# Nanobody variants against a Roizmanbacteria nuclease-like protein

The target was a Phage-Barnase-EndoU-ColicinE5/D-RelE like nuclease 2 domain-containing protein from Candidatus Roizmanbacteria, possibly just one domain of it.

Target sequence: MSHQTFKSRSDVPIRLTSERLAHILENHQEMMSYVFELEVIIRDPDYIIEGKQQERISLREYKNYYLVVIYKEDQNTKDGFIITAFKTTNIQYYSRKNILWKKI

Starting nanobody, numbered sequentially rather than by an antibody scheme: EVQLVESGGGVVQPGGSLRLSCVASRIDVSTSLMAWYRQTPGNQRDWLATILWDGSTFYADSVKGRFTVSRDNAKNTVYLQMNSLRPEDTALYYCRDGRDGYWGQGTLVTVSS

Here is the predicted structure of the unmutated complex.
């Protein structure tokens, strides 16, 4: 199955298949305008917060919204994958989460 | 260094058609996510259409049914077929690659009588 990979901040390749991207776009149609931002959200987020079940949530902050990518990675196997992505205006909800990493 | 060159713009009457081309070098369009955007003066670039590396296509509601994105892997070229053009389609049209986010210089489409 064809896919692209994006390196995380931990230098782990994070896989995105065309099937997964199609599911993301079907469920989060607003992301059609931001498909090119997925790579930068993974590589150069504004911060990363802890998600459920060892998920990582990378965010880039814009004037009045976040672009969010939820993914998993494994440093030992050097493998990871994108679970979902979306745009949100609920900035306060995410600002209260446990921050794993923040850009200075 | 990646280069994207858009062409095929021009002046057409409402209801007309145009086919835009985006010739890429130093990237392989068959393994890249490629997209078309347009921009009017004073506004941000609006997304229009995307073609994935598996050939799947997605369209903005404003152009769905009128525009078709496609590619020719042998020519390393992505196309935008624009039908039933309206004055509101007047804009500078850009293609973009997904891997590194490069833009072309744009090709101007004017729809007027």

The target's site combined a largely hydrophobic helical surface, including L21, A22, L25, M32, V35 and F36, with neighbouring strands carrying Q4, F6 and L16. All structures and binding outcomes here were predicted, and none was measured.

Each variant was built on and compared with the best design so far, called the template.

## S to N at position 32, A to V at position 35

In the binder's CDR1, S32 grazed target Q4 and A35 rested against target F36. With both swaps, the nanobody was predicted to bind less tightly than the template. No reliable pose emerged, so neither larger side chain could be singled out, and the starting design remained the template.

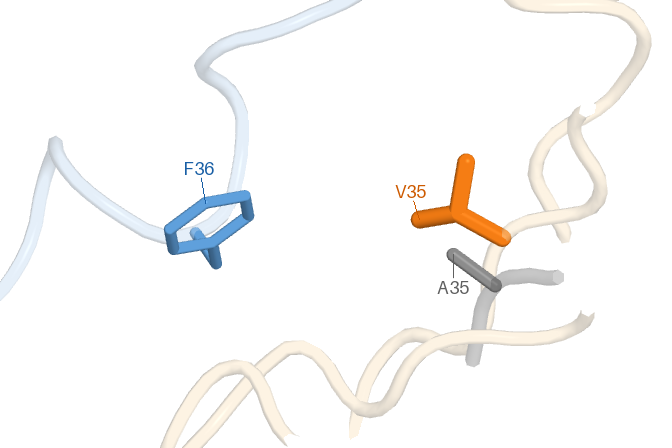
A to V at position 35 beside target F36, with the old side chain gray, the new one orange and target residues blue. Throughout, dashed lines are the polar contacts of just the one model drawn; the text goes by what most predictions agree on, which may be fewer bonds.

## F to Y at position 58, G to A at position 98

Binder F58, in CDR2, lay against target A22, L25 and M32, while G98, in CDR3, skimmed target F36. This variant was classed as lowering predicted affinity and was dropped. Its placement was uncertain, leaving the effects of the added hydroxyl and methyl groups unresolved.

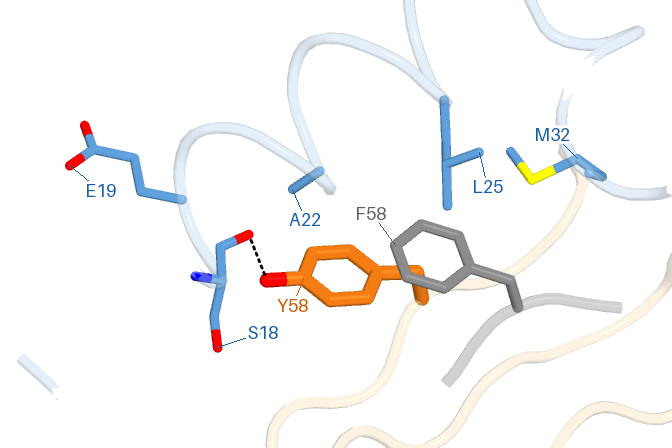
F to Y at position 58, with target S18, E19, A22, L25 and M32.

## R to W at position 99

Binder R99, in CDR3, made only glancing contact with target E39. When tryptophan went in, predicted affinity rose, and this variant became the template.

W99 packed against target Q4, F6, L16, F36 and L38, and binder W53 gained contact with target L21. The broad indole probably covered hydrophobic surface that the flexible, charged arginine had left unused.

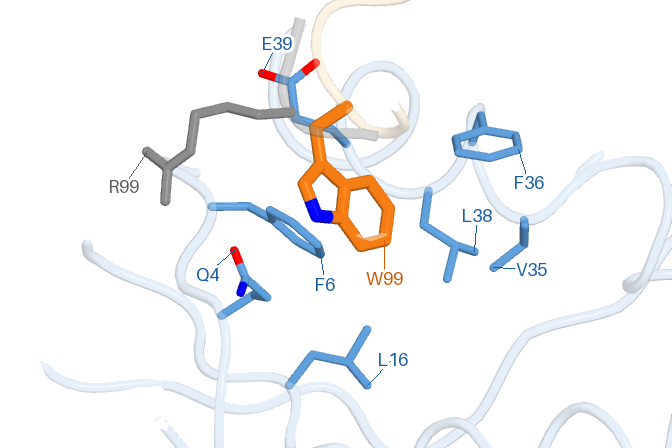
R to W at position 99, with target Q4, F6, L16, V35, F36, L38 and E39.

## L to M at position 33, F to I at position 58

Binder L33, in CDR1, touched target V35 and F36, and F58 covered target A22, L25 and M32. The variant was computed to bind more weakly than the template and was discarded. No dependable pose was found. Both replacements were hydrophobic, suggesting that shape mattered too at one or both positions.

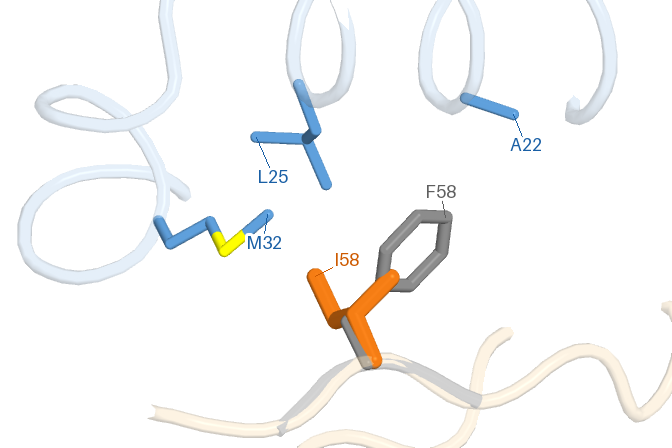
F to I at position 58, overlaid on the earlier design's pose, with target A22, L25 and M32.

## Y to V at position 59

Binder Y59, in CDR2, had no steady contact with the target. The swap was rated as preserving predicted affinity, and the template stayed. Valine made no lasting contact either, so this position probably contributed little directly.

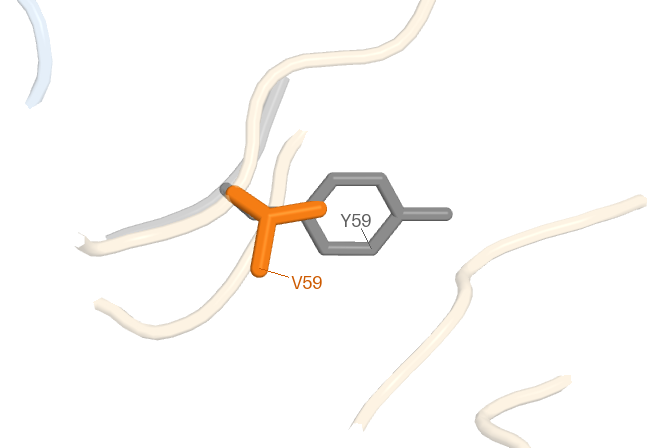
Y to V at position 59, with no target residue near enough to draw.

## A to V at position 35, D to V at position 97

Binder A35 sat against target F36, which D97, in CDR3, only brushed. With both valines in place, predicted affinity rose sharply, making this the new template.

Binder V35 still packed on F36, while V97 had no steady contact. Binder W53 gained a hydrogen bond to the backbone of target S2 and contact with T17, and binder W99 gained a hydrogen bond to target Q4. Removing a charge beside a hydrophobic patch may have helped the loops settle, but neither swap was tested alone.

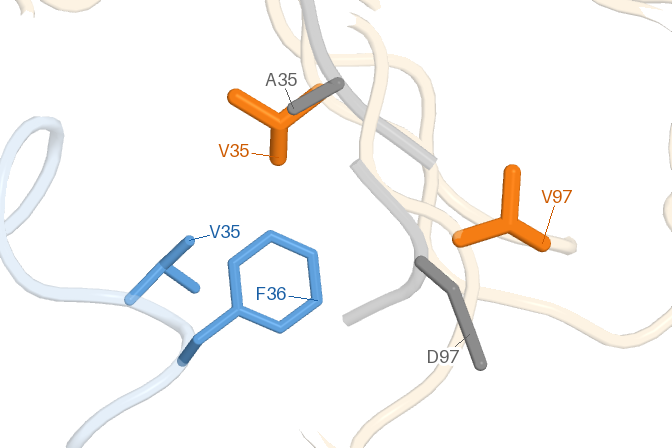
A to V at position 35 and D to V at position 97, with target V35 and F36.

## T to E at position 31, V to F at position 35

Binder T31, in CDR1, hydrogen-bonded through its backbone to target Q4, and binder V35 packed on target F36. The variant was predicted to bind far less tightly and was set aside.

Binder E31 lost the bond, binder F35 met target V35 instead of F36, and W99 picked up target L38. The bulky ring may have displaced CDR1, though the glutamate could also have been responsible.

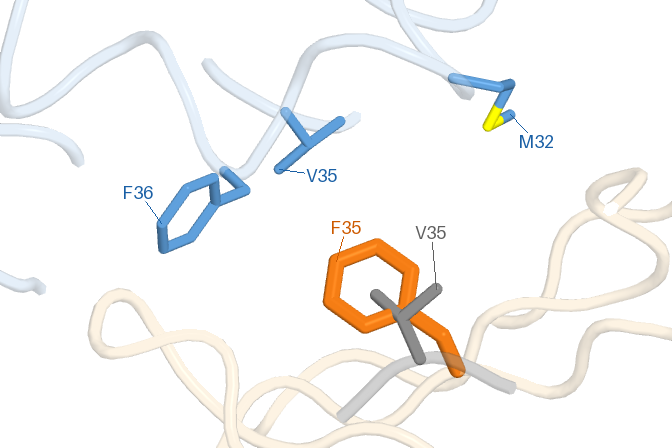
V to F at binder position 35, with target M32, V35 and F36.

## D to Q at position 54, F to Y at position 58

Binder D54, in CDR2, hydrogen-bonded to target S18 while lying near the similarly charged E19. Binder F58 contacted target A22, L25 and M32. The pair was classed as strongly lowering predicted affinity and was not kept.

Q54 still touched S18 but lost the hydrogen bond. Y58 kept L25 and M32, left A22 and hydrogen-bonded to target E26. The short aspartate's bond may have been worth more than relief from charge repulsion, although the tyrosine confounded that reading.

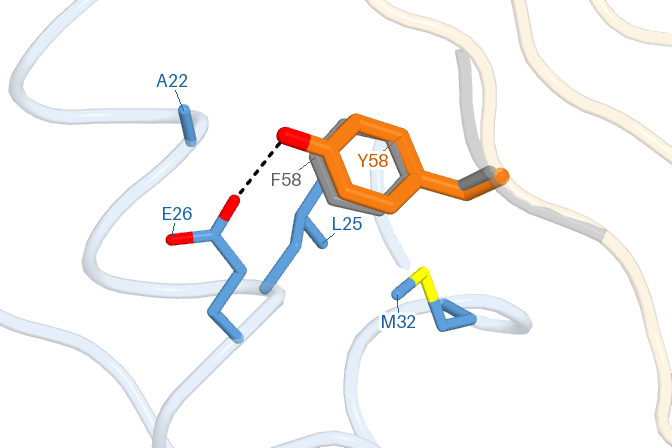
F to Y at position 58, with target A22, L25, E26 and M32.

## T to N at position 31

Binder T31 reached target Q4 through a backbone hydrogen bond. With asparagine there, predicted affinity held, and the template was unchanged. N31 kept the bond, which presumably let one small polar side chain stand in for another.

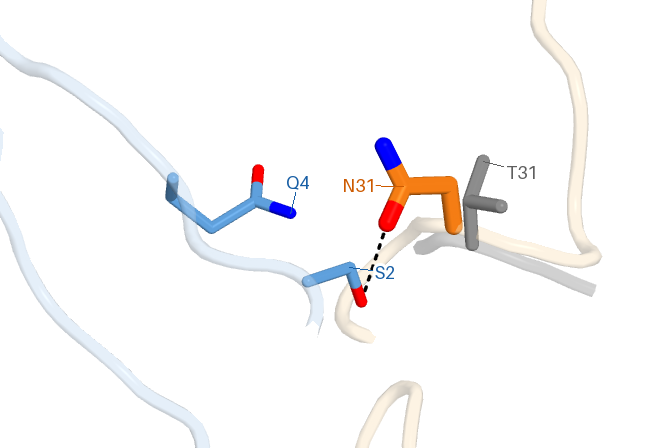
T to N at position 31, with target S2 and Q4.

## V to A at position 35, V to F at position 97

Binder V35 packed against target F36, while V97 lacked a steady partner. This variant was modelled as binding more tightly and became the template.

The restored A35 still contacted F36, and F97 just grazed it. Binder S32 gained a hydrogen bond to target Q4, while binder L52 lost target A22 and W53 lost target T17. These mixed changes did not clearly explain the gain or assign it to either swap.

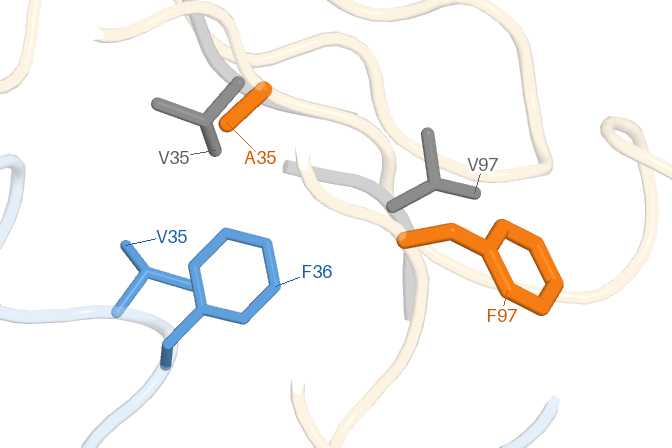
V to A at position 35 and V to F at position 97, with target V35 and F36.

## W to A at position 53

Binder W53, in CDR2, packed against target S2, Q4, S18 and L21 and hydrogen-bonded to the S2 backbone. The swap was rated as severely reducing predicted affinity and was rejected.

A53 made only a backbone hydrogen bond to S18. Binder T31, S32 and W99 all lost their bonds to Q4, despite small gains elsewhere in CDR2. The indole probably both supplied packing and held the neighbouring loops in register.

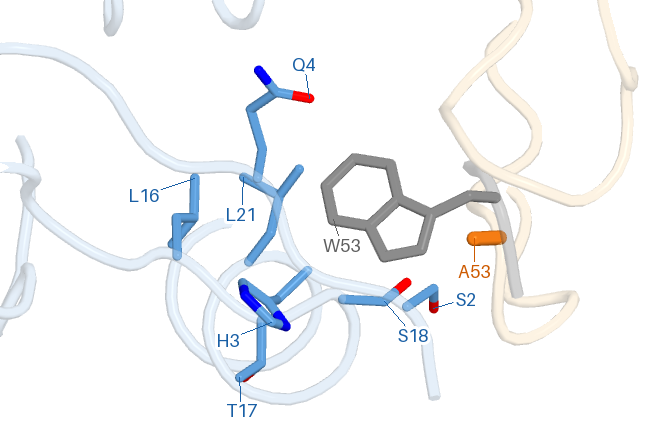
W to A at position 53, with target S2, H3, Q4, L16, T17, S18 and L21.

## D to T at position 28, W to S at position 99

Binder D28, in CDR1, had no steady contact. Binder W99 hydrogen-bonded to target Q4 and packed against Q4, F6, L16, V35, F36 and E39. With these swaps, predicted affinity fell steeply, so the template stood.

T28 remained unengaged, and S99 reached only E39, with a hydrogen bond. Binder D100 gained a salt bridge to target R43, while binder S32 lost its bond to Q4. Lost aromatic packing was the likeliest cause, and the new polar contacts apparently could not replace it.

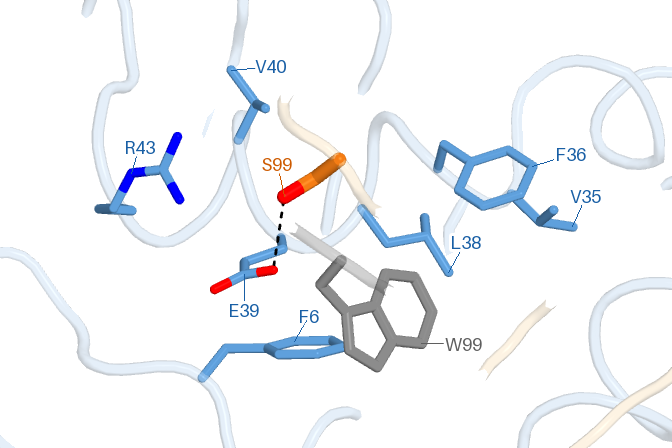
W to S at position 99, with target F6, V35, F36, L38, E39, V40 and R43.

## L to I at position 33, F to Y at position 58

Binder L33 lay on target V35 and F36, and F58 on target A22, L25 and M32. The variant was expected to bind about as tightly as the template, which was retained.

I33 kept both partners, Y58 kept only L25, and binder W53 lost target L21. Tyrosine was therefore tolerable in this setting, suggesting that it alone did not explain the earlier declines.

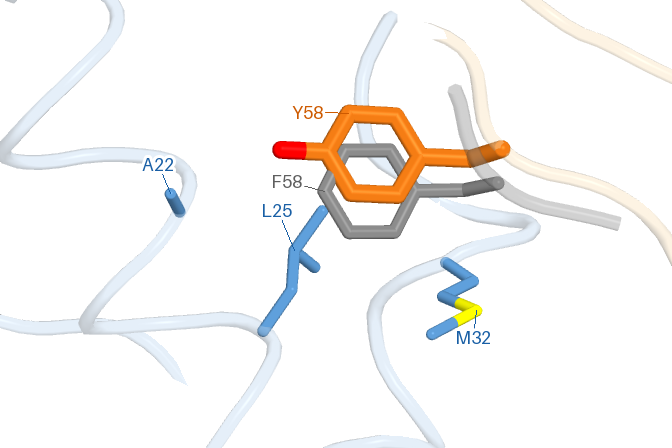
F to Y at position 58, with target A22, L25 and M32.

## G to R at position 98

Binder G98 made slight contact with target F36. This swap was classed as greatly lowering predicted affinity and was not carried forward.

R98 also merely grazed F36. Binder L52 and W53 regained target A22 and T17, respectively, but binder S32 and W99 lost their hydrogen bonds to target Q4. Glycine's small size or backbone freedom may have been needed to position adjacent W99.

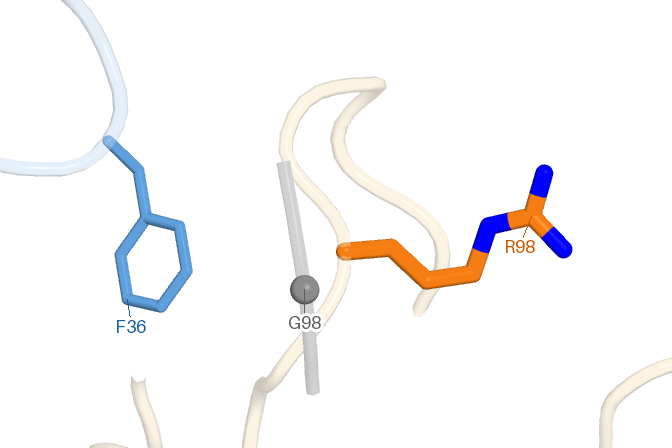
G to R at position 98, with target F36.

## L to R at position 33, R to K at position 96

Binder L33 contacted target V35 and F36, and R96, in CDR3, also leaned on F36. When both were replaced, predicted affinity dropped heavily, and the template stayed. No trustworthy pose resulted. A new charge against this hydrophobic patch was a plausible cause, but the lysine could have contributed.

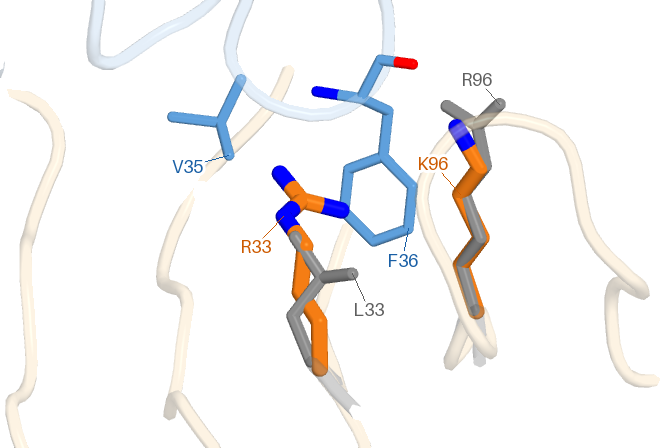
L to R at position 33 and R to K at position 96, overlaid on the earlier design's pose, with target V35 and F36.

## L to I at position 52

Binder L52, in CDR2, packed against target L21. The isoleucine variant was predicted to bind about as well as the template and did not replace it.

I52 touched both S18 and L21. Binder F58 traded target A22 for V35, binder W53 lost L21, and binder S32 lost its bond to target Q4. The similarly sized side chain seemed to redistribute contacts without net benefit.

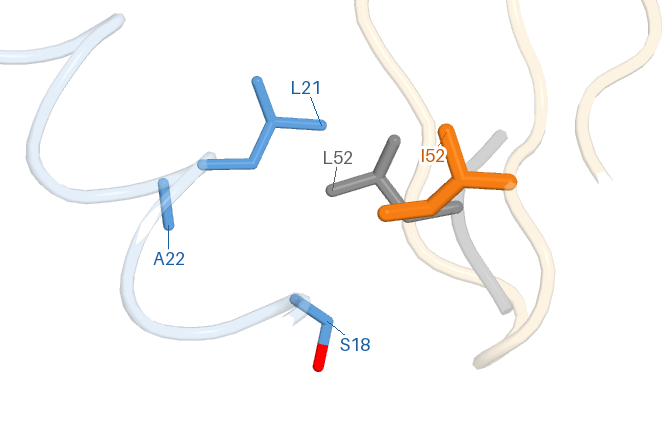
L to I at position 52, with target S18, L21 and A22.

## T to I at position 31, G to V at position 98

Binder T31 made its backbone bond to target Q4, and G98 lightly touched target F36. The pair was rated as markedly weakening predicted affinity and was dropped. The complex could not be placed confidently. The result fitted a need for glycine at position 98, although the isoleucine's share was unknown.

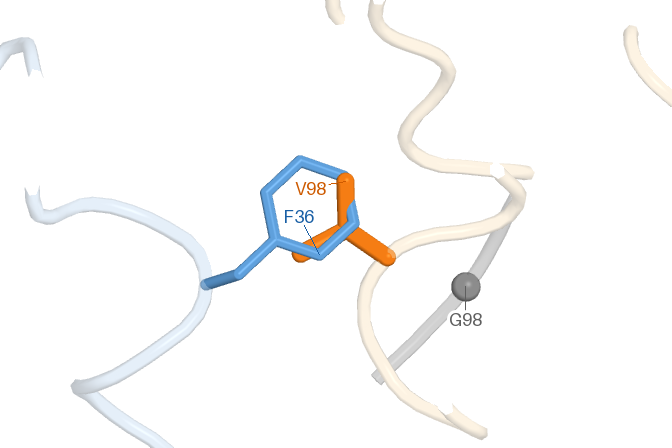
G to V at position 98, overlaid on the earlier design's pose, with target F36.

## The final design and what the target wants

The best design differed from the start by D to F at position 97 and R to W at position 99. It had a confidently modelled interface and far better predicted binding.

Final sequence: EVQLVESGGGVVQPGGSLRLSCVASRIDVSTSLMAWYRQTPGNQRDWLATILWDGSTFYADSVKGRFTVSRDNAKNTVYLQMNSLRPEDTALYYCRFGWDGYWGQGTLVTVSS

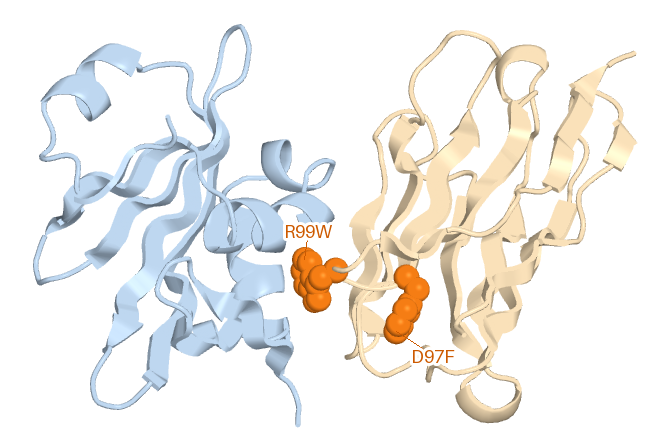
The final complex, with the target pale blue, the binder pale orange and side chains differing from the start as orange spheres.

The predictions favored tryptophans at binder positions 53 and 99, the first against target S2, S18 and L21, the second against target F6, L16, V35 and F36. Both also touched target Q4, whose hydrogen bonds to binder T31, S32 and W99 were often lost in poorer variants.

Around target F36, they favored leucine or isoleucine at binder position 33, a small residue at 35 and a hydrophobic one at 97, with R96 retained. Along the helices, the preferred designs had leucine or isoleucine at 52, aspartate at 54 for target S18, and an aromatic ring at 58 for target L25. Framework W47 covered target M32 and S33 but was never varied.

The clearest predicted liabilities were shrinking either CDR tryptophan and replacing G98. Bulk at binder position 35, charge at 31 or 33, and loss of D54 also looked unfavorable, though each was tested only alongside another swap.